Edits to a minibinder against a HigB family toxin

Target, a bacterial HigB family toxin from a type II toxin-antitoxin system: MHVITRKRLNDFAEKHPDAKSSLARWYAIIPKQQFLNFARLRGVFPHADQVGKFTVFNIGGNKVRLIAAIHYNRNKIYIRHVLTHQEYEAGKWKK

Starting binder, 85 residues: DDEEYDYALDILDVAIDVKEDNGASSDDVKEVKNLVSVTKRKLRRVKKAGKKNEAEEIKSILEDLKEDFKDKYPELYEILDKSLQ

Backbone model:
Amino acid sequence: MHVITRKRLNDFAEKHPDAKSSLARWYAIIPKQQFLNFARLRGVFPHADQVGKFTVFNIGGNKVRLIAAIHYNRNKIYIRHVLTHQEYEAGKWKK
Amino acid sequence: DDEEYDYALDILDVAIDVKEDNGASSDDVKEVKNLVSVTKRKLRRVKKAGKKNEAEEIKSILEDLKEDFKDKYPELYEILDKSLQ
């Protein structure tokens, strides 16, 4: 899948060095995959969840919530938010 | 039908996110938001018309916006270019 864009992921990794390797693993996997649908995506990311139009990834146990808009038929994934667990639970990203 | 329109909206929303993330001036962010708002109105009209060529018209509207970004907002130009390939 084509990832658009890496900036929010890289910015988070700079602020949170303990998440850097987990985010790097996520970014090593996603471009090599062509997921047909959410069920196939969950085969690789079993803790991924759908929240409205978004897919939420758990990365590094509970270190990171990555929130994306995924277009399976276009092989595109749009990174919307990269959050700590606390920021995610605060719910401001839902706006 | 809805998929083309919804994809276009996600592209436009990410363009705003990128502009805000890059530390742009409030004037530049406002200009991009205005261009996106005008583009969203055009997309709504195409969706309401429901014609057979809707996907081509949506793509043409986004190509026009892409060219509007070319000189002043090259990072947004690249996002639209990747999304429309």

The site spans target strands carrying H71, Y78 and R80, bordered by the positively charged R8, K53 and R74. The binder meets it with helices 1 and 4. All structures and binding outcomes here are a model's presumably reasonable guesses, not measurements. Each mutant is made from and compared with the parent sequence, meaning the best design so far, and edits always refer to the binder.

1. Binder D10 forms a salt bridge with target K53 and a hydrogen bond with target H71, while binder D21 pairs with target R8. Would D10K with D21Y, both in helix 1, disrupt binding? Prediction: Yes, severely, and the parent sequence stays. The mutant cannot be placed reliably on the target. Removing two acids and adding a lysine probably suits this positive surface poorly, though the edits' effects cannot be separated.

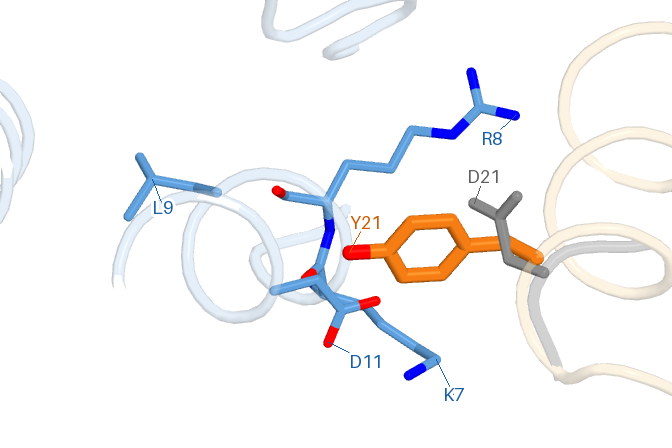
D21Y is laid onto the parent sequence's pose near target K7, R8, L9 and D11, with the old side chain gray, the new one orange and target residues blue. The close-ups each come from a single predicted structure, whose polar contacts are dashed; a bond that most other predictions lack is treated as absent in the text.

2. In helix 1, binder Y7 rests against target H71, R74, K76 and Y78, hydrogen bonding to the last. What is the expected outcome of Y7W? Prediction: Probably improved binding, so the edit is carried forward. Tryptophan keeps these contacts except K76, and in helix 4, binder I79 and S83 gain packing against target I4 and Y78, respectively. The larger ring may seat the binder better.

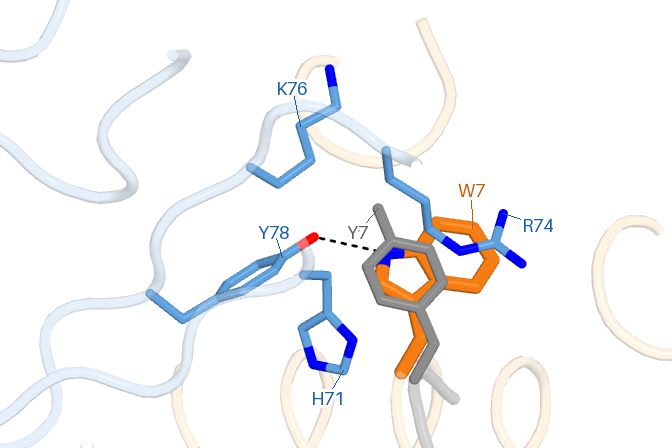
Y7W is shown with target H71, R74, K76 and Y78.

3. Binder D21 makes a salt bridge with target R8. Is the D21N mutant predicted to bind more strongly? Prediction: No, it appears to bind more weakly and is set aside. Asparagine only grazes target R8 and D11. A side chain of this size may need a negative charge to sit favorably beside the arginine.

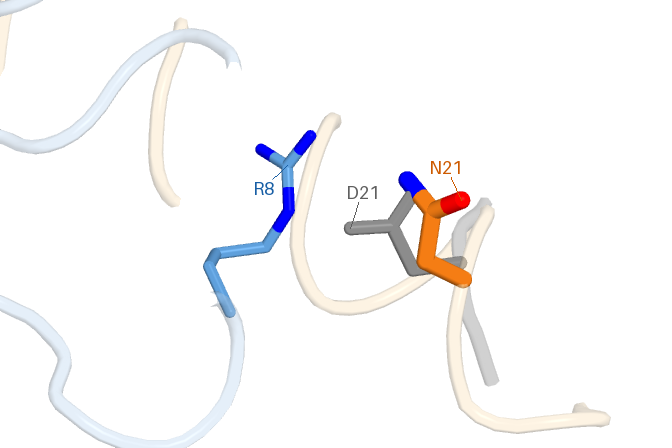
D21N is shown with target R8.

4. In helix 4, binder I79 lies against target I4 and T5. How does I79Q compare with the parent sequence? Prediction: It probably matches it, and is not kept. Glutamine retains only the I4 contact. Binder D17 and D21 gain packing against target R8, while binder N22 loses a hydrogen bond to target K7, so gains and losses may cancel.

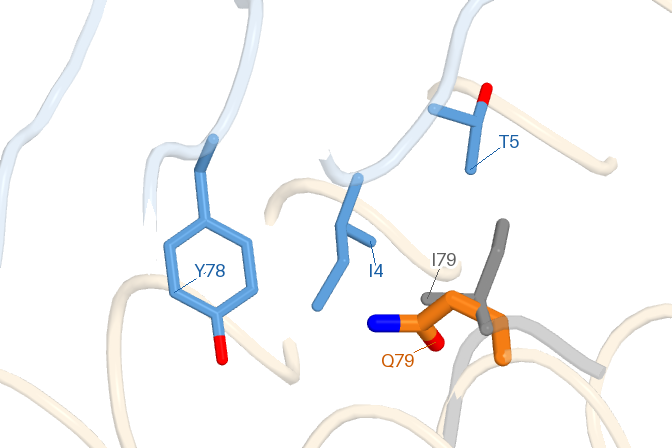
I79Q is shown with target I4, T5 and Y78.

5. Early in helix 1, binder E3 hydrogen bonds to target N73, and binder E4 forms a salt bridge with target R74. Does E3D with E4Q make a tighter or a looser binder? Prediction: Neither; modelled affinity is about the same, and the parent sequence stays. The shorter aspartate loses N73 and just brushes target R74. Glutamine hydrogen bonds to that arginine, perhaps making up for the salt bridge in this setting.

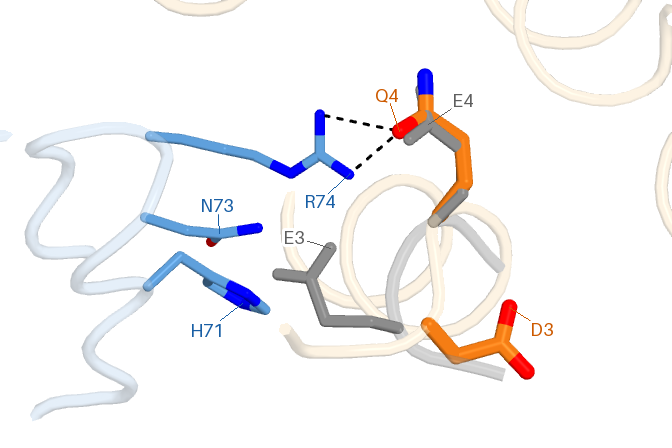
E3D and E4Q are shown with target H71, N73 and R74.

6. Binder W7 and S83 (helix 4) both touch and hydrogen bond to target Y78, and W7 also meets target H71 and R74. Does W7Y with S83V affect binding? Prediction: It seems to: binding weakens greatly, and both edits are dropped. No dependable bound arrangement emerges. Giving up tryptophan probably contributes, and valine lacks serine's hydrogen-bonding hydroxyl, but each edit's share is unknown.

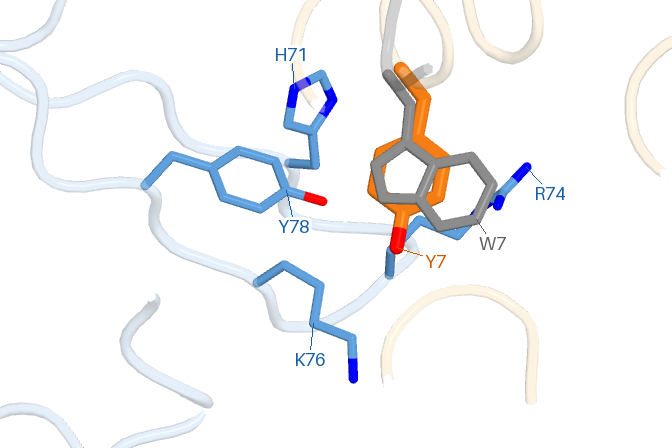
W7Y is shown with target H71, R74, K76 and Y78.

7. Binder D21 pairs with the charge of target R8. Would D21Y alone disrupt binding? Prediction: Yes, binding is expected to weaken, and the edit is dropped. Tyrosine lies against target R8 and D11 without a salt bridge, and binder N22 loses its hydrogen bond to target K7. The ring's packing apparently does not repay those losses.

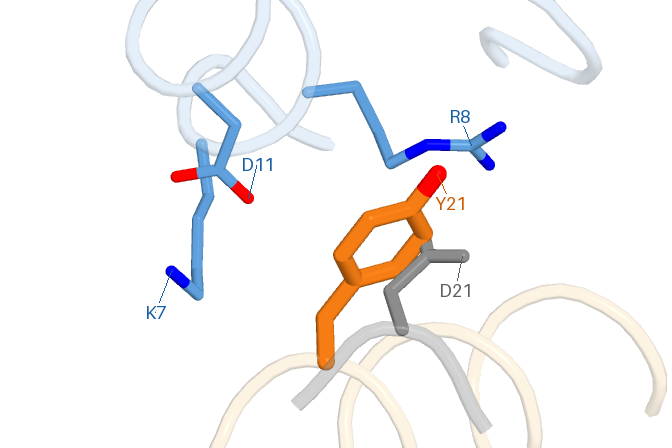
D21Y is shown with target K7, R8 and D11.

8. Binder E4 and D21 form salt bridges with target R74 and R8, respectively. What is the expected outcome of E4Q with D21G? Prediction: Probably unchanged binding, so the parent sequence stays. Glutamine scarcely reaches target R74, glycine skims target K7 and D11, and binder D10 gains packing against target Y78. The contacts do not readily explain why losing both bridges costs so little.

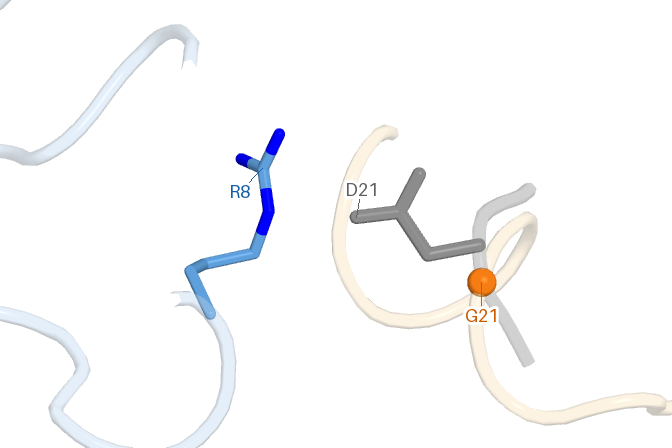
D21G is shown with target R8.

9. Binder D21 offers its carboxylate to target R8. Is the D21E mutant predicted to bind more strongly? Prediction: No, it appears comparable and is not adopted. Glutamate preserves the salt bridge but comes close to the like charge of target D11, which may offset any benefit of its longer reach.

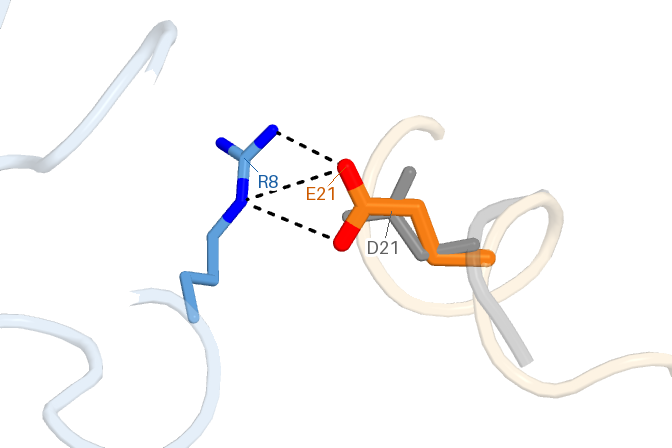
D21E is shown with target R8.

10. In helix 1, binder D13 lies against target R80 and forms a salt bridge with it, while binder I79 contacts target I4 and T5. How does D13E with I79Y compare with the parent sequence? Prediction: It probably underperforms by a wide margin, and is discarded. Its position on the target is too uncertain to assign contacts. Both side chains grow, so crowding at either is plausible.

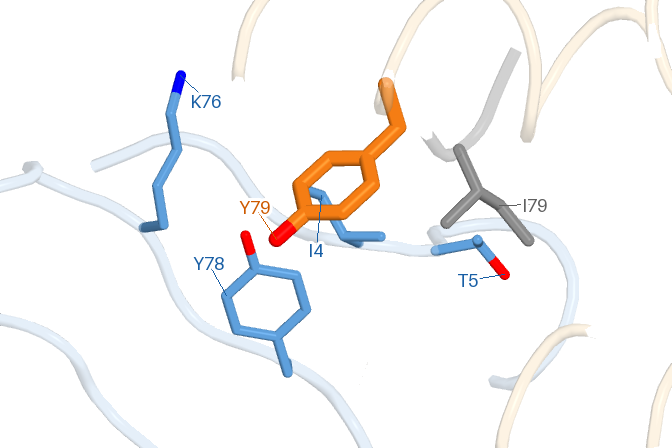
I79Y is laid onto the parent sequence's pose near target I4, T5, K76 and Y78.

11. Binder E3 hydrogen bonds to target N73, and binder D6, a turn along helix 1, lightly brushes target H71. Does E3Q with D6N make a tighter or a looser binder? Prediction: Much tighter in the model, and both edits join the parent sequence. The amides keep the same contacts, and binder E4 gains a hydrogen bond to target N73. Thinning the crowded negative charge here may steady the helix, though neither edit can be credited alone.

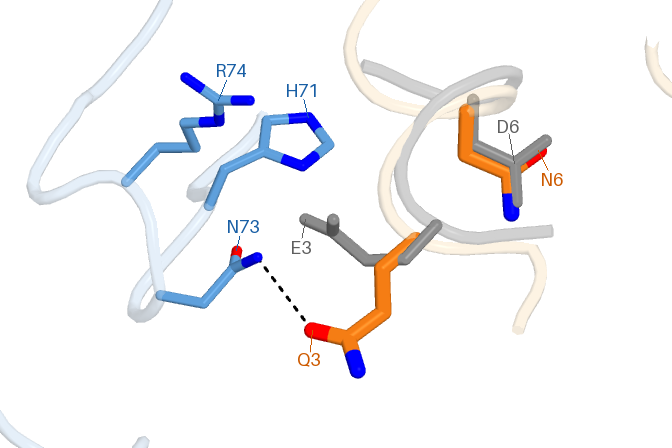
E3Q and D6N are shown with target H71, N73 and R74.

12. Binder E4 now has both a hydrogen bond to target N73 and a salt bridge with target R74. Does E4Q affect binding? Prediction: It seems to: binding weakens sharply, so E4 stays. Glutamine makes only a hydrogen bond to R74. This edit is tolerated in mutants 5 and 8, which suggests that the glutamate matters more once its acidic neighbors are gone and it engages both partners.

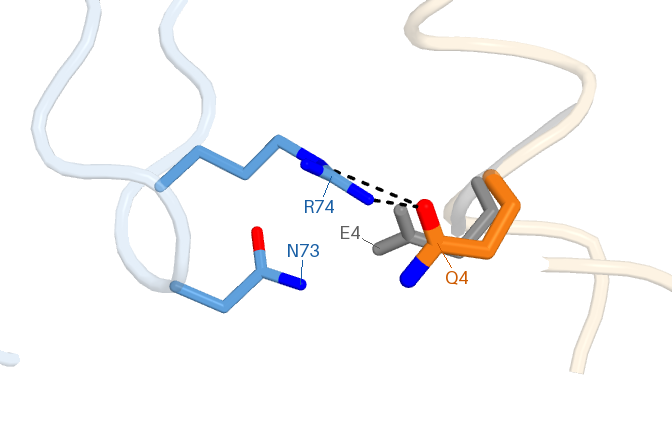
E4Q is shown with target N73 and R74.

13. Binder Q3 hydrogen bonds to target N73. Would Q3T disrupt binding? Prediction: Yes, computed binding weakens, and Q3 stays. Threonine makes only glancing contact with target R74, and both it and binder E4 now lack a hydrogen bond to target N73. Its short, branched side chain may reach poorly and unsettle this end of the helix.

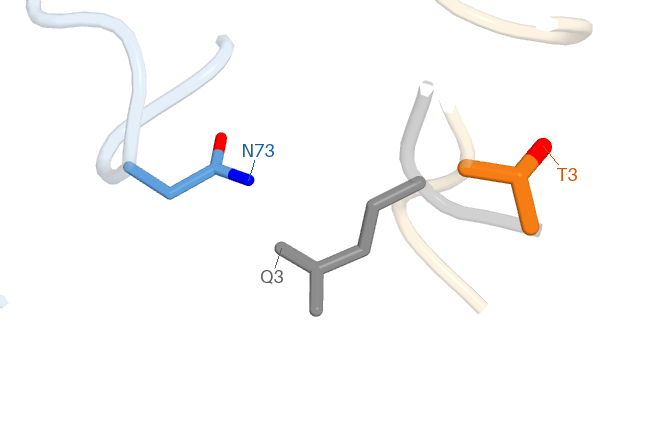
Q3T is shown with target N73.

14. Binder W7 covers target H71, R74 and Y78 and hydrogen bonds to Y78. What is the expected outcome of W7Y alone? Prediction: Probably greatly diminished binding, so W7 stays. Tyrosine keeps those contacts and adds target K76, but binder E4, D10 and Q85 lose contacts with target N73, A69 and K76, respectively. As in mutant 2, tryptophan seems to help position the rest of the binder.

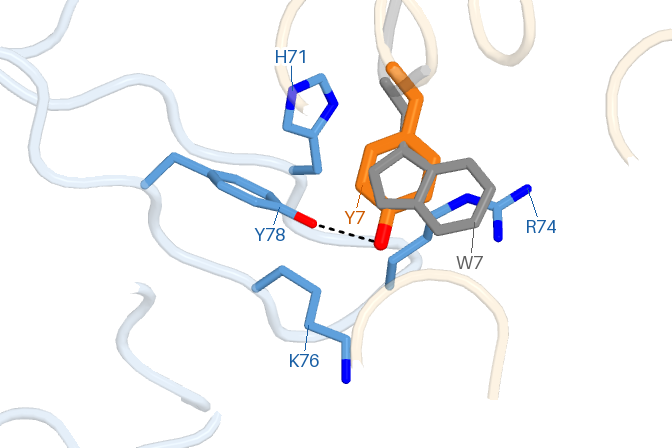
W7Y is shown with target H71, R74, K76 and Y78.

15. Binder D10 forms a salt bridge with target K53, touches target A69 and hydrogen bonds to target H71. Is the D10Q mutant predicted to bind more strongly? Prediction: No, it appears to bind far more weakly and is discarded. Glutamine lies against target A69 and Y78 and hydrogen bonds to target R80, which loses its salt bridge with binder D13. The longer, neutral side chain probably hurts by both abandoning the aspartate's polar partners and disturbing a neighboring pair.

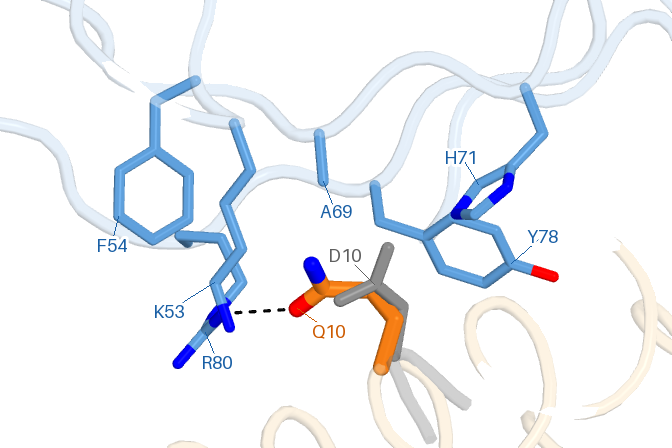
D10Q is shown with target K53, F54, A69, H71, Y78 and R80.

16. Binder I79 sits against target I4 and T5. How does I79L compare with the parent sequence? Prediction: It probably outperforms it, and is carried forward. Leucine touches the same residues only faintly, so the contacts do not explain the gain. Leucine generally suits helices better than isoleucine does, which may help helix 4.

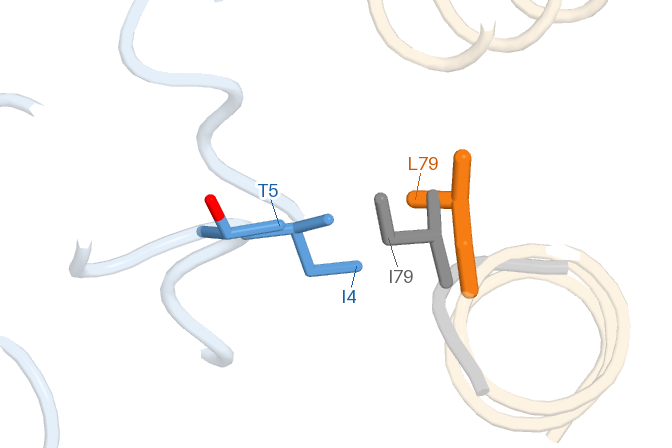
I79L is shown with target I4 and T5.

17. Binder W7 engages target H71, R74 and Y78, while binder N22, far along helix 1, hardly reaches target K7. Does W7Q with N22W make a tighter or a looser binder? Prediction: Much looser, and the parent sequence stays. The model finds no trustworthy placement for this mutant. Losing the ring at binder position 7 is a plausible cause, but the new tryptophan could also interfere.

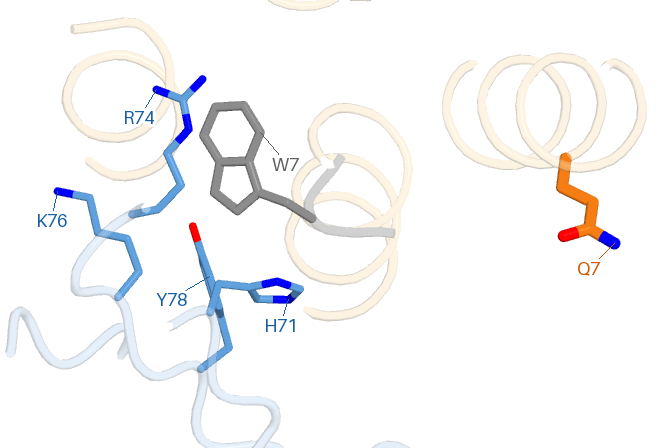
W7Q is laid onto the parent sequence's pose near target H71, R74, K76 and Y78.

18. In helix 1, binder D17 forms salt bridges with target R8 and R80, while binder D21 pairs with target R8 and rests against it and target K7. Does D17E with D21E affect binding? Prediction: It seems to: binding weakens, and neither edit is kept. The bridges survive, but binder position 21 loses its packing, and binder D10 trades contact with target A69 for a salt bridge with target R80. Together, the longer acids may nudge the helix out of place.

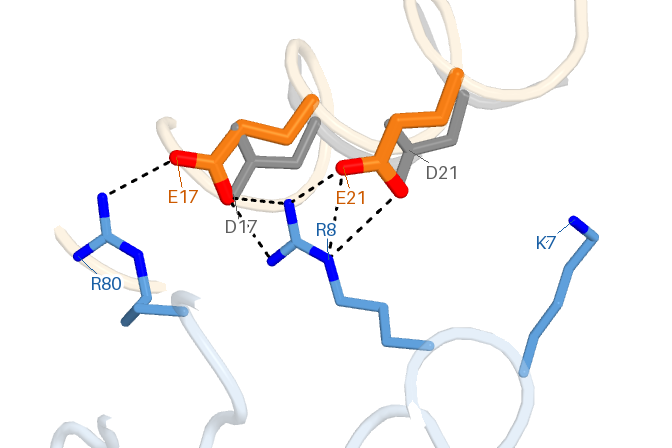
D17E and D21E are shown with target K7, R8 and R80.

The best design overall is mutant 16, which carries E3Q, D6N, Y7W and I79L. It is predicted to bind far better than the starting binder, and its interface is modelled with confidence.

Final sequence: DDQEYNWALDILDVAIDVKEDNGASSDDVKEVKNLVSVTKRKLRRVKKAGKKNEAEEIKSILEDLKEDFKDKYPELYELLDKSLQ

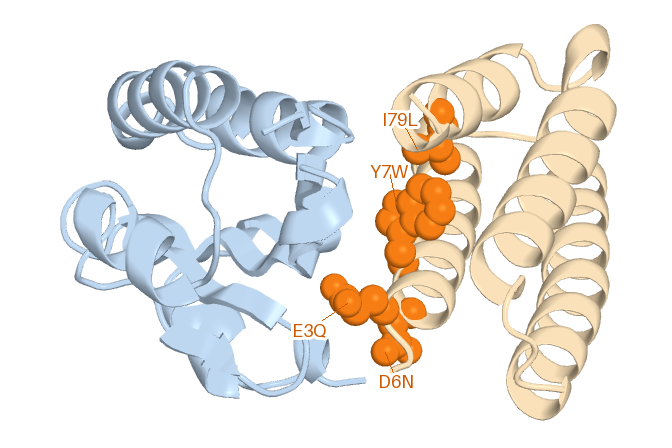
The whole final complex is shown with the target pale blue, the binder pale orange and the side chains that differ from the start as orange spheres.

The predictions favor a binder whose helix 1 sets a large aromatic ring against target H71, R74 and Y78, with tryptophan preferred to tyrosine at binder position 7. Binder I11 and V14 add nonpolar contact with target Y78, and binder S83 hydrogen bonds to it. Binder K82 and Q85 make backbone hydrogen bonds with target K76. None of these supporting residues is tested alone.

The predictions also favor acids placed opposite the target's positive charges: binder E4 at target R74, binder D10 at target K53, binder D13 at target R80, and binder D17 at target R8 and R80. Binder position 21 accepts either acid, and glycine alongside E4Q, but fares worse with asparagine or tyrosine. More negative charge is not always better, since the neutral pair Q3 and N6 is preferred in the binder. Leucine does best among the residues tried at binder position 79.

The predictions argue against replacing binder W7, neutralizing D10, neutralizing E4 once Q3 and N6 are present, placing threonine at position 3, lengthening D17 and D21 together, and combining D13E with I79Y.